The starting design is an 87-residue minibinder that rests two helices and the loop between them against the bacterial phosphocarrier protein HPr.

Target: MGRTKSSELEIVNPLGLHARAAAKLVGLANKYESEVWIGKDGQEVNGKSILGVLMLACGQGSRISLRVEGKDADKAHGALADLVGAGFGEI

Starting design: GEESFIDEVFEMVDEMFFEALAELGFDDGGDGDTLDDDDRDALDDLLDAADEFADFLRRGGRDDPREVRRKAQEFKREARRVLARIA

Folding the sequences together gives this model.
């Protein structure tokens, strides 16, 4: 049985989760075995899918949920939360 | 089914996108991805194509499988053009 780690995060960079930021998020998520789910406004998308993530259209100040499930969930969640909190390297 | 077709389209787009990112060296979420101008332009072109497809899907386009197929073919052509340029 894998672990589940969930939190709520805020998008802090001016351009938000635009295409390049989305690519960074998806690329990092795909390095881990755990499932990654990103939610906004009651909708969840696969955090390993570039189309899924782009469809969220999150701007600066958006609050998202990050839910990670799997045996490396703690590591994956930590890395992804750190990337989001760092504004995808754009701040 | 149509739901399976949409899943296959997402998988195809994701596979092509990751192939392109790997060719560009933008595959690990790294801290200092400093692409040269040509590679940055290629990445931007690919991201624009993905963003256009995502926008189409957000506007309800996923409810029309023929339109999804047509948009998927458009993305595929653009991605192949970008991949050929950087390969």
């Amino acid at each position: 049985m894998g672990r589940t780690k969930s939190s709520e995060l805020e998008i802090v960079n001016p351009l938000g989760l635009h295409a390049r930021a989305a690519a960074k998020l998806v690329g990092l998520a795909n390095k881990y075995e755990s499932e990654v789910w990103i939610g906004k406004d009651g909708q969840e998308v696969n955090g390993k899918s570039i189309l899924g993530v782009l469809m969220l259209a999150c701007g600066q100040g958006s609050r998202i949920s990050l839910r990670v499930e799997g045996k490396d969930a703690d590591k994956a969640h930590g890395a992804l939360a750190d990337l989001v909190g760092a504004g995808f390297g754009e701040i | 089914g149509e739901e399976s077709f949409i899943d296959e389209v997402f998988e195809m787009v994701d596979e092509m996108f990751f192939e392109a990112l790997a060719e560009l060296g933008f595959d690990d979420g790294g801290d200092g991805d400093t692409l040269d101008d040509d590679d940055r332009d290629a990445l931007d072109d690919l991201l624009d194509a993905a963003d256009e497809f995502a926008d189409f899907l957000r506007r309800g386009g996923r409810d029309d499988p023929r339109e999804v197929r047509r948009k998927a073919q458009e993305f595929k052509r653009e991605a192949r053009r970008v991949l050929a340029r950087i390969a």

Binder helices 1 and 2 gather around a hydrophobic patch formed by target I50, L51, L54 and M55. The interface extends to a neighboring target helix bearing A19, R20, A23 and K24, where the binder loop also makes contact. All structures and binding outcomes described here come from computed models of the complex, not from measurements. Each round changes the parent sequence, meaning the best design up to that point.

Round 1 substitutes L to Q at position 47 of binder helix 2, where leucine packs against target A19 and R20. The predicted verdict is reduced binding. The variant finds no reliable placement on the target, suggesting that a polar amide is a poor replacement for a hydrocarbon side chain here.

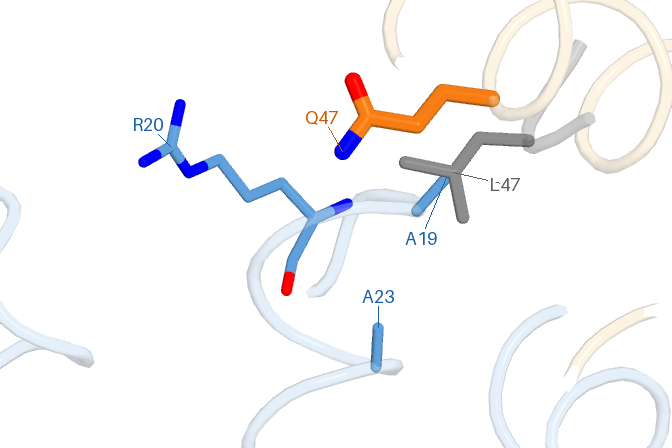
L to Q at position 47 with target A19, R20 and A23, showing the old side chain in gray, the new one in orange and target residues in blue. These views use one predicted model apiece and draw its polar contacts as dashes; some don't hold up in repeat predictions, and the text doesn't count them.

Round 2 substitutes R to K at position 40 of helix 2, where arginine lies near the similarly charged target R20. The model says the interface is about as strong as before, and the parent sequence is kept. Lysine makes no consistent target contact and retains the positive charge, so probably little is gained or lost.

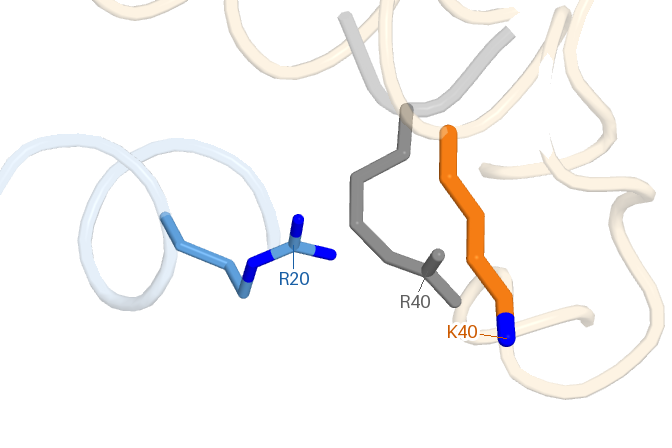
R to K at position 40, with target R20.

Round 3 substitutes D to N at position 14 of helix 1. The aspartate packs against target S49 and hydrogen-bonds to it and to the backbone of target I50. The variant is predicted to be a better binder and becomes the parent sequence. Asparagine stays against S49 and bonds to the backbone of both target K48 and I50, while binder F18 gains contact with target G27. The likely advantage is that a neutral amide can donate as well as accept hydrogen bonds, and costs less to bury than a carboxylate.

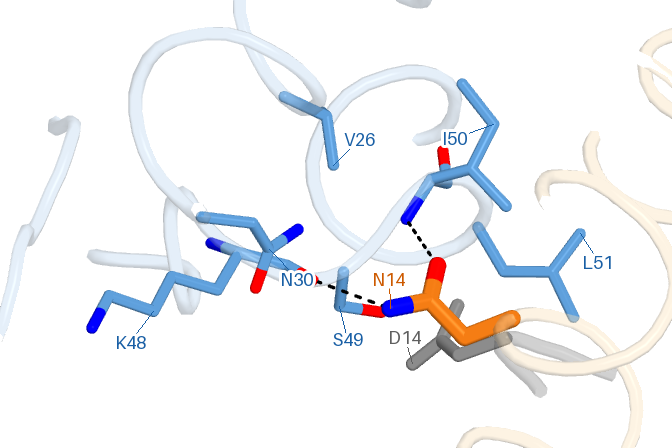
D to N at position 14, with target V26, N30, K48, S49, I50 and L51.

Round 4 substitutes A to I at position 54 of helix 2, where alanine sits against target L54. In silico, affinity falls far below that of the parent sequence. No convincing complex forms, perhaps because the space that accommodates a methyl group cannot take a larger, branched side chain.

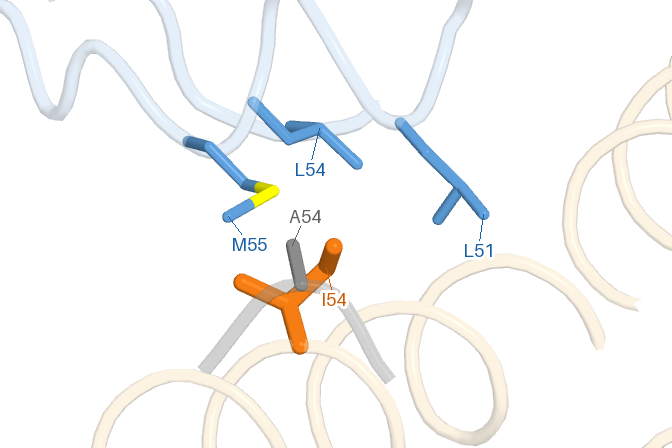
A to I at position 54, with target L51, L54 and M55.

Round 5 substitutes L to N at position 57 of helix 2, where leucine contacts target L51 and M55. Introducing asparagine sharply decreases predicted affinity. The binding arrangement becomes uncertain, plausibly because a polar group replaces a well-fitted nonpolar one over the hydrophobic patch.

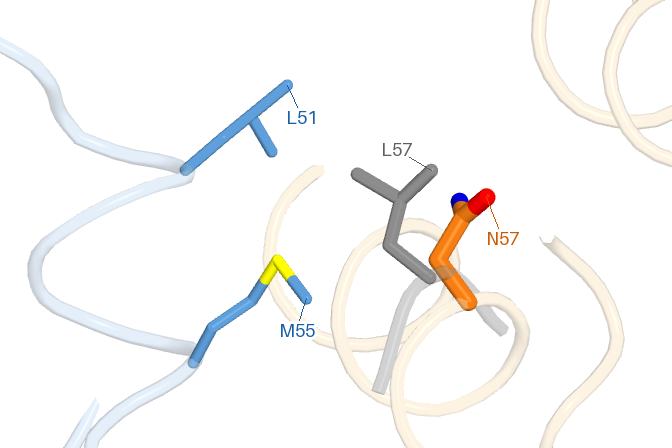
L to N at position 57, with target L51 and M55.

Round 6 evaluates F to K at position 10 of helix 1, whose ring also lies on target L51 and M55. The resulting binder is expected to be about as tight as the parent sequence, which stays in place. Lysine loses M55 but still touches L51, so its long aliphatic stem may stand in for part of the ring.

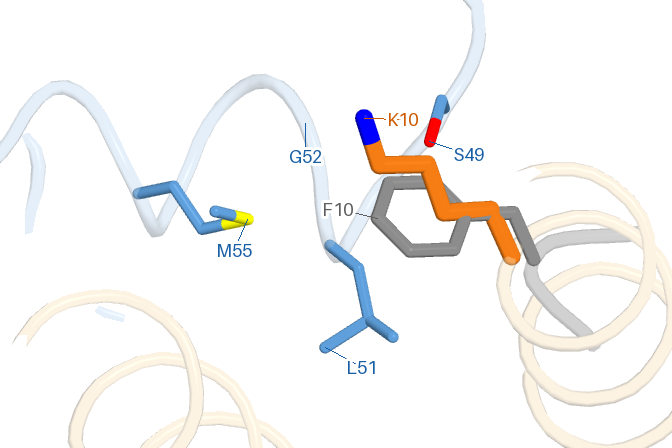
F to K at position 10, with target S49, L51, G52 and M55.

Round 7 substitutes L to N at position 43 of helix 2, where leucine only grazes target R20. The computed verdict is weaker binding. Asparagine grazes R20 too, while a salt bridge that the parent sequence makes between binder D31 and target K24 disappears. The local contacts do not explain the decline, although asparagine's low helix propensity could contribute.

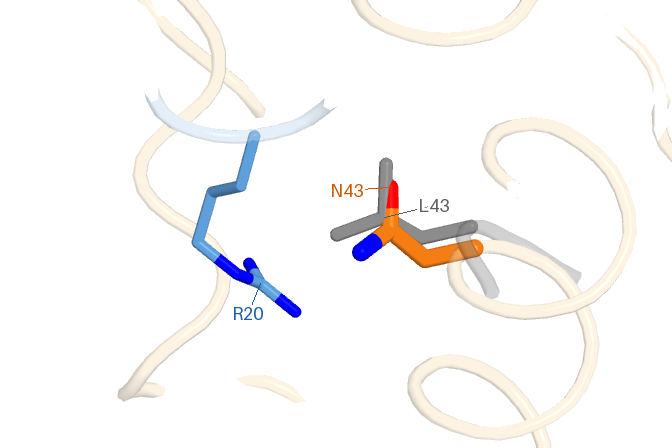
L to N at position 43, with target R20.

Round 8 substitutes A to V at position 54, the alanine adjoining target L54. The model says this greatly weakens the interface. As with isoleucine, the binder cannot be docked with confidence. Both residues branch at the beta carbon, which may crowd the target and suits a helix less well than alanine does.

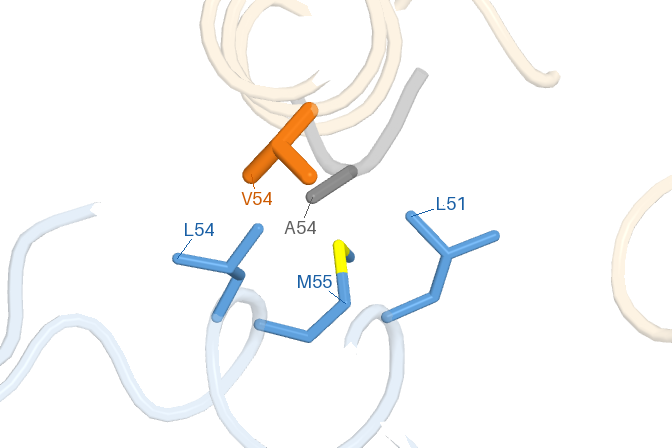
A to V at position 54, with target L51, L54 and M55.

Round 9 substitutes F to Y at position 53 of helix 2, where the ring presses on target L51. The variant is predicted to be a worse binder than the parent sequence. Tyrosine keeps that contact, but binder D31 again loses its salt bridge to target K24. The added hydroxyl may be unwelcome in nonpolar surroundings, though the contacts leave the cause open.

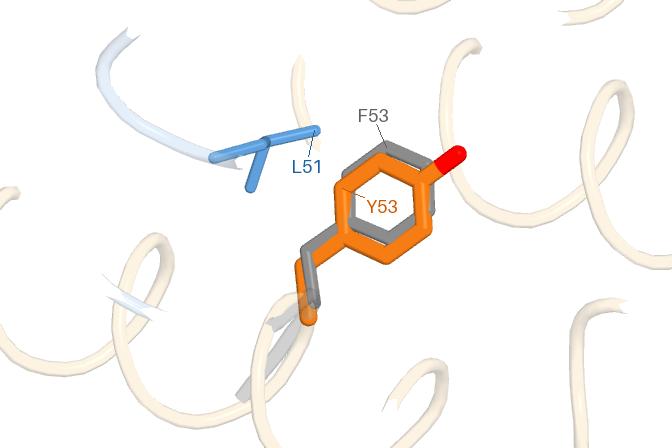
F to Y at position 53, with target L51.

Round 10 substitutes L to Y at position 57, the leucine spanning target L51 and M55. In silico, affinity declines steeply. Tyrosine reaches M55 but no longer L51. Together with the asparagine result, this suggests that the site needs both the shape and the nonpolar character of leucine.

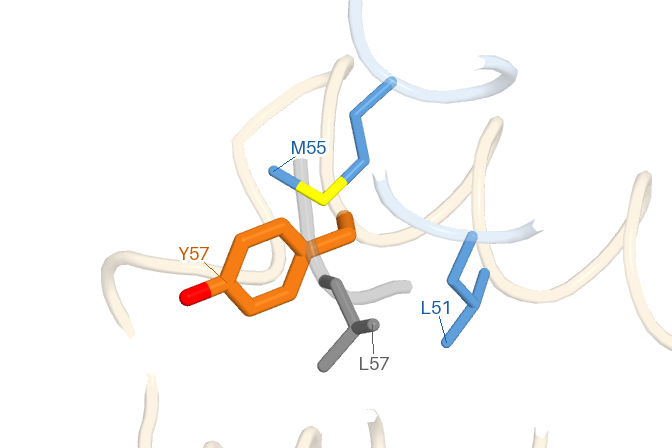
L to Y at position 57, with target L51 and M55.

Round 11 substitutes F to A at position 10, where phenylalanine covers target L51 and M55. Introducing alanine decreases predicted affinity. The methyl group only brushes target S49 and L51. In the binder loop, the D27 backbone gains a hydrogen bond to target K31, and D31 loses its bridge to target K24. Since lysine is tolerated, position 10 appears to need reach more than aromaticity.

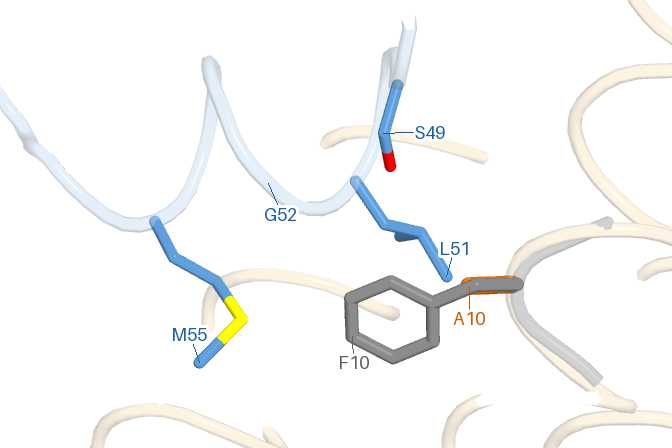
F to A at position 10, with target S49, L51, G52 and M55.

Round 12 evaluates F to K at position 17 of helix 1, where the ring packs against target A23 and I50. The resulting binder is modeled as far looser than the parent sequence. It settles into no dependable pose, probably because a charged, flexible chain cannot replace a broad ring between these nonpolar residues.

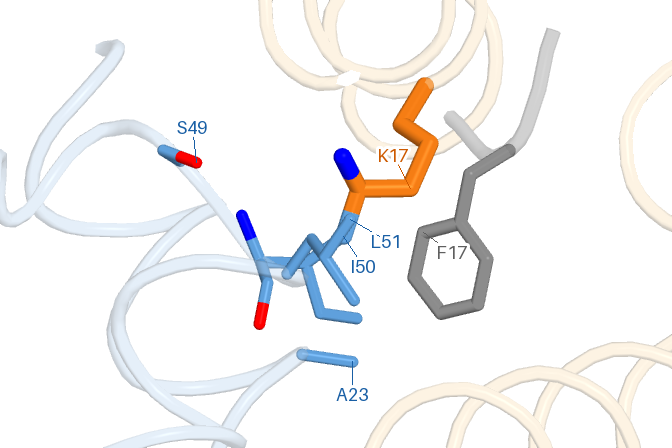
F to K at position 17, with target A23, S49, I50 and L51.

Round 13 substitutes N to M at position 14, where asparagine touches target S49 and bonds to the backbone of target K48 and I50. The predicted verdict is greatly reduced binding. The model cannot place this variant reliably. Methionine is longer and lacks the hydrogen-bonding groups of aspartate and asparagine, so it would likely leave the target backbone without a partner.

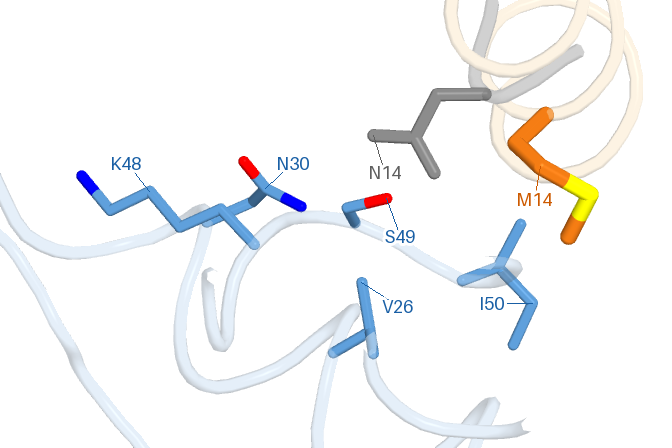
N to M at position 14, with the variant laid onto the earlier design's pose and target V26, N30, K48, S49 and I50 drawn.

Round 14 substitutes F to L at position 17, the ring contacting target A23 and I50. The model says this weakens the interface. Leucine holds on to I50 but loses A23. Its penalty is smaller than that of lysine, suggesting that hydrophobicity meets part of the need and the span of the ring supplies the rest.

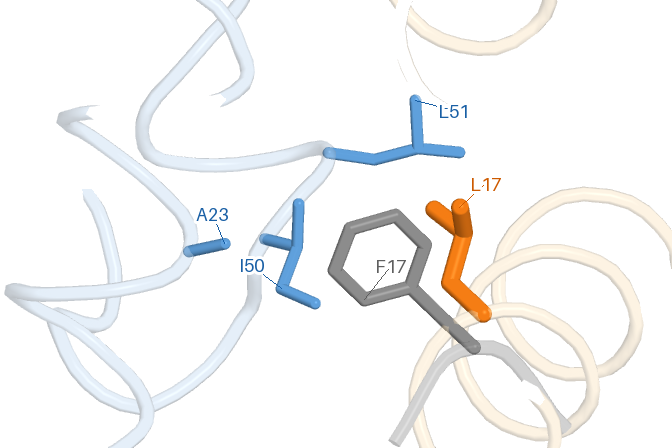
F to L at position 17, with target A23, I50 and L51.

Round 15 substitutes D to E at position 31 in the binder loop, where aspartate rests against target K24 and forms a salt bridge with it. The variant is predicted to bind about as well as the parent sequence, which is retained. Glutamate has no persistent target contact. The bridge thus seems dispensable, and its loss alone is unlikely to explain rounds 7, 9 and 11.

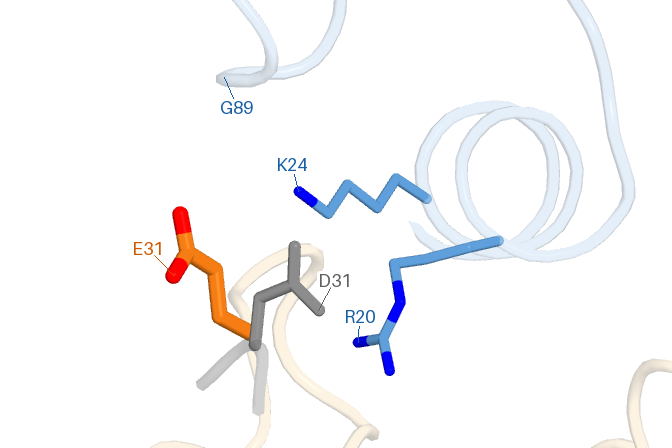
D to E at position 31, with target R20, K24 and G89.

Round 16 substitutes G to Y at position 30 in the loop, where glycine has no lasting contact with the target. In silico, affinity improves greatly, and the variant becomes the parent sequence. Tyrosine packs against target A23 and K24. Binder D33 takes over the K24 salt bridge from D31, binder F17 gains target V26, and binder R40 now packs against target R20 as binder L47 lets go of it. The ring probably buries additional surface along the target helix, and replacing glycine may also steady the loop.

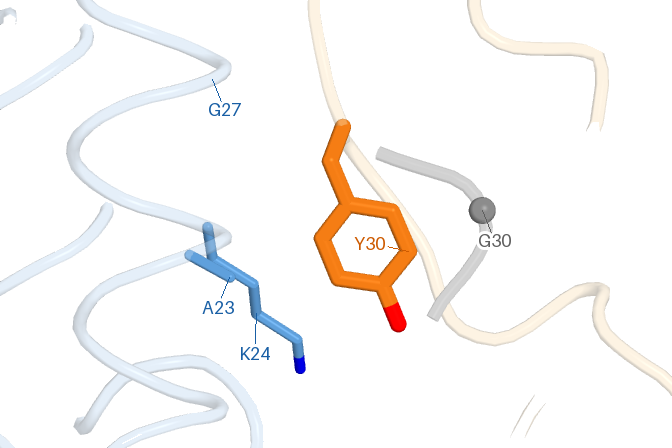
G to Y at position 30, with the old binder laid onto the new pose and target A23, K24 and G27 drawn.

Round 17 substitutes A to L at position 50 of helix 2, where alanine lightly touches target L51 and L54. Introducing leucine decreases predicted affinity. It packs on target I50, and binder L47 regains target R20, but binder N14, F17 and D33 lose their respective contacts with target S49, V26 and K24. The extra bulk seems to shift the binder at the expense of more useful interactions.

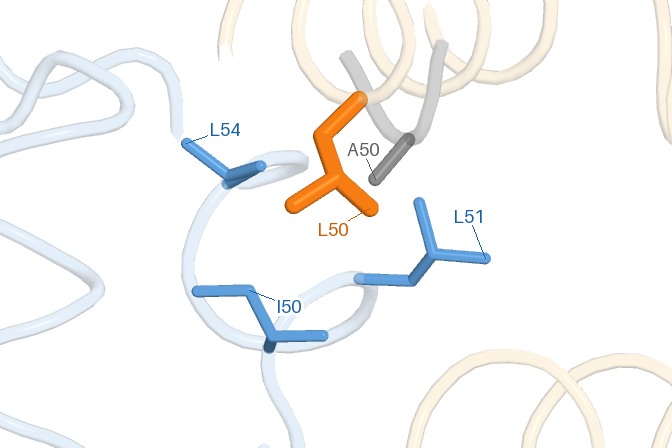
A to L at position 50, with target I50, L51 and L54.

The best design overall comes from round 16 and carries two substitutions, D to N at position 14 and G to Y at position 30. It has a confidently modeled interface and is predicted to bind far better than the starting design.

Final design: GEESFIDEVFEMVNEMFFEALAELGFDDGYDGDTLDDDDRDALDDLLDAADEFADFLRRGGRDDPREVRRKAQEFKREARRVLARIA

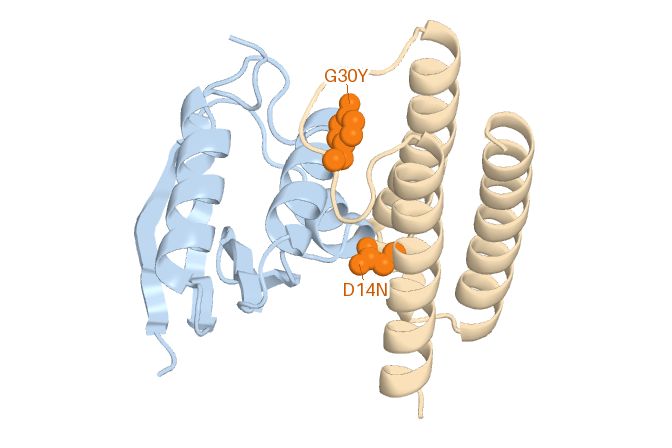
The whole final complex, with the target in pale blue, the binder in pale orange and the side chains that differ from the start as orange spheres.

For this target, the predictions favor closely fitted nonpolar side chains over the hydrophobic patch. Binder L57 spans target L51 and M55, and binder F53 adds to the cover of L51. Binder position 10 needs a side chain long enough to reach L51, with phenylalanine and lysine both serving. Along the neighboring target helix, the models favor phenylalanine at binder position 17, bridging target A23 and V26 to I50, leucine at 47 against target A19, A23 and I50, and tyrosine at 30 against target A23 and K24.

The preferred polar anchor is asparagine at binder position 14, paired with the backbone of target K48 and I50. Binder D33 and D44 form salt bridges with target K24 and R20, and binder R58 bonds to the backbone of target L54, but no substitution tests these residues directly. The predictions argue against enlarging binder A50 or A54, shortening position 10 to alanine, removing hydrogen-bonding capacity at 14, adding a hydroxyl at 53, or placing polar side chains at 17, 43, 47 or 57.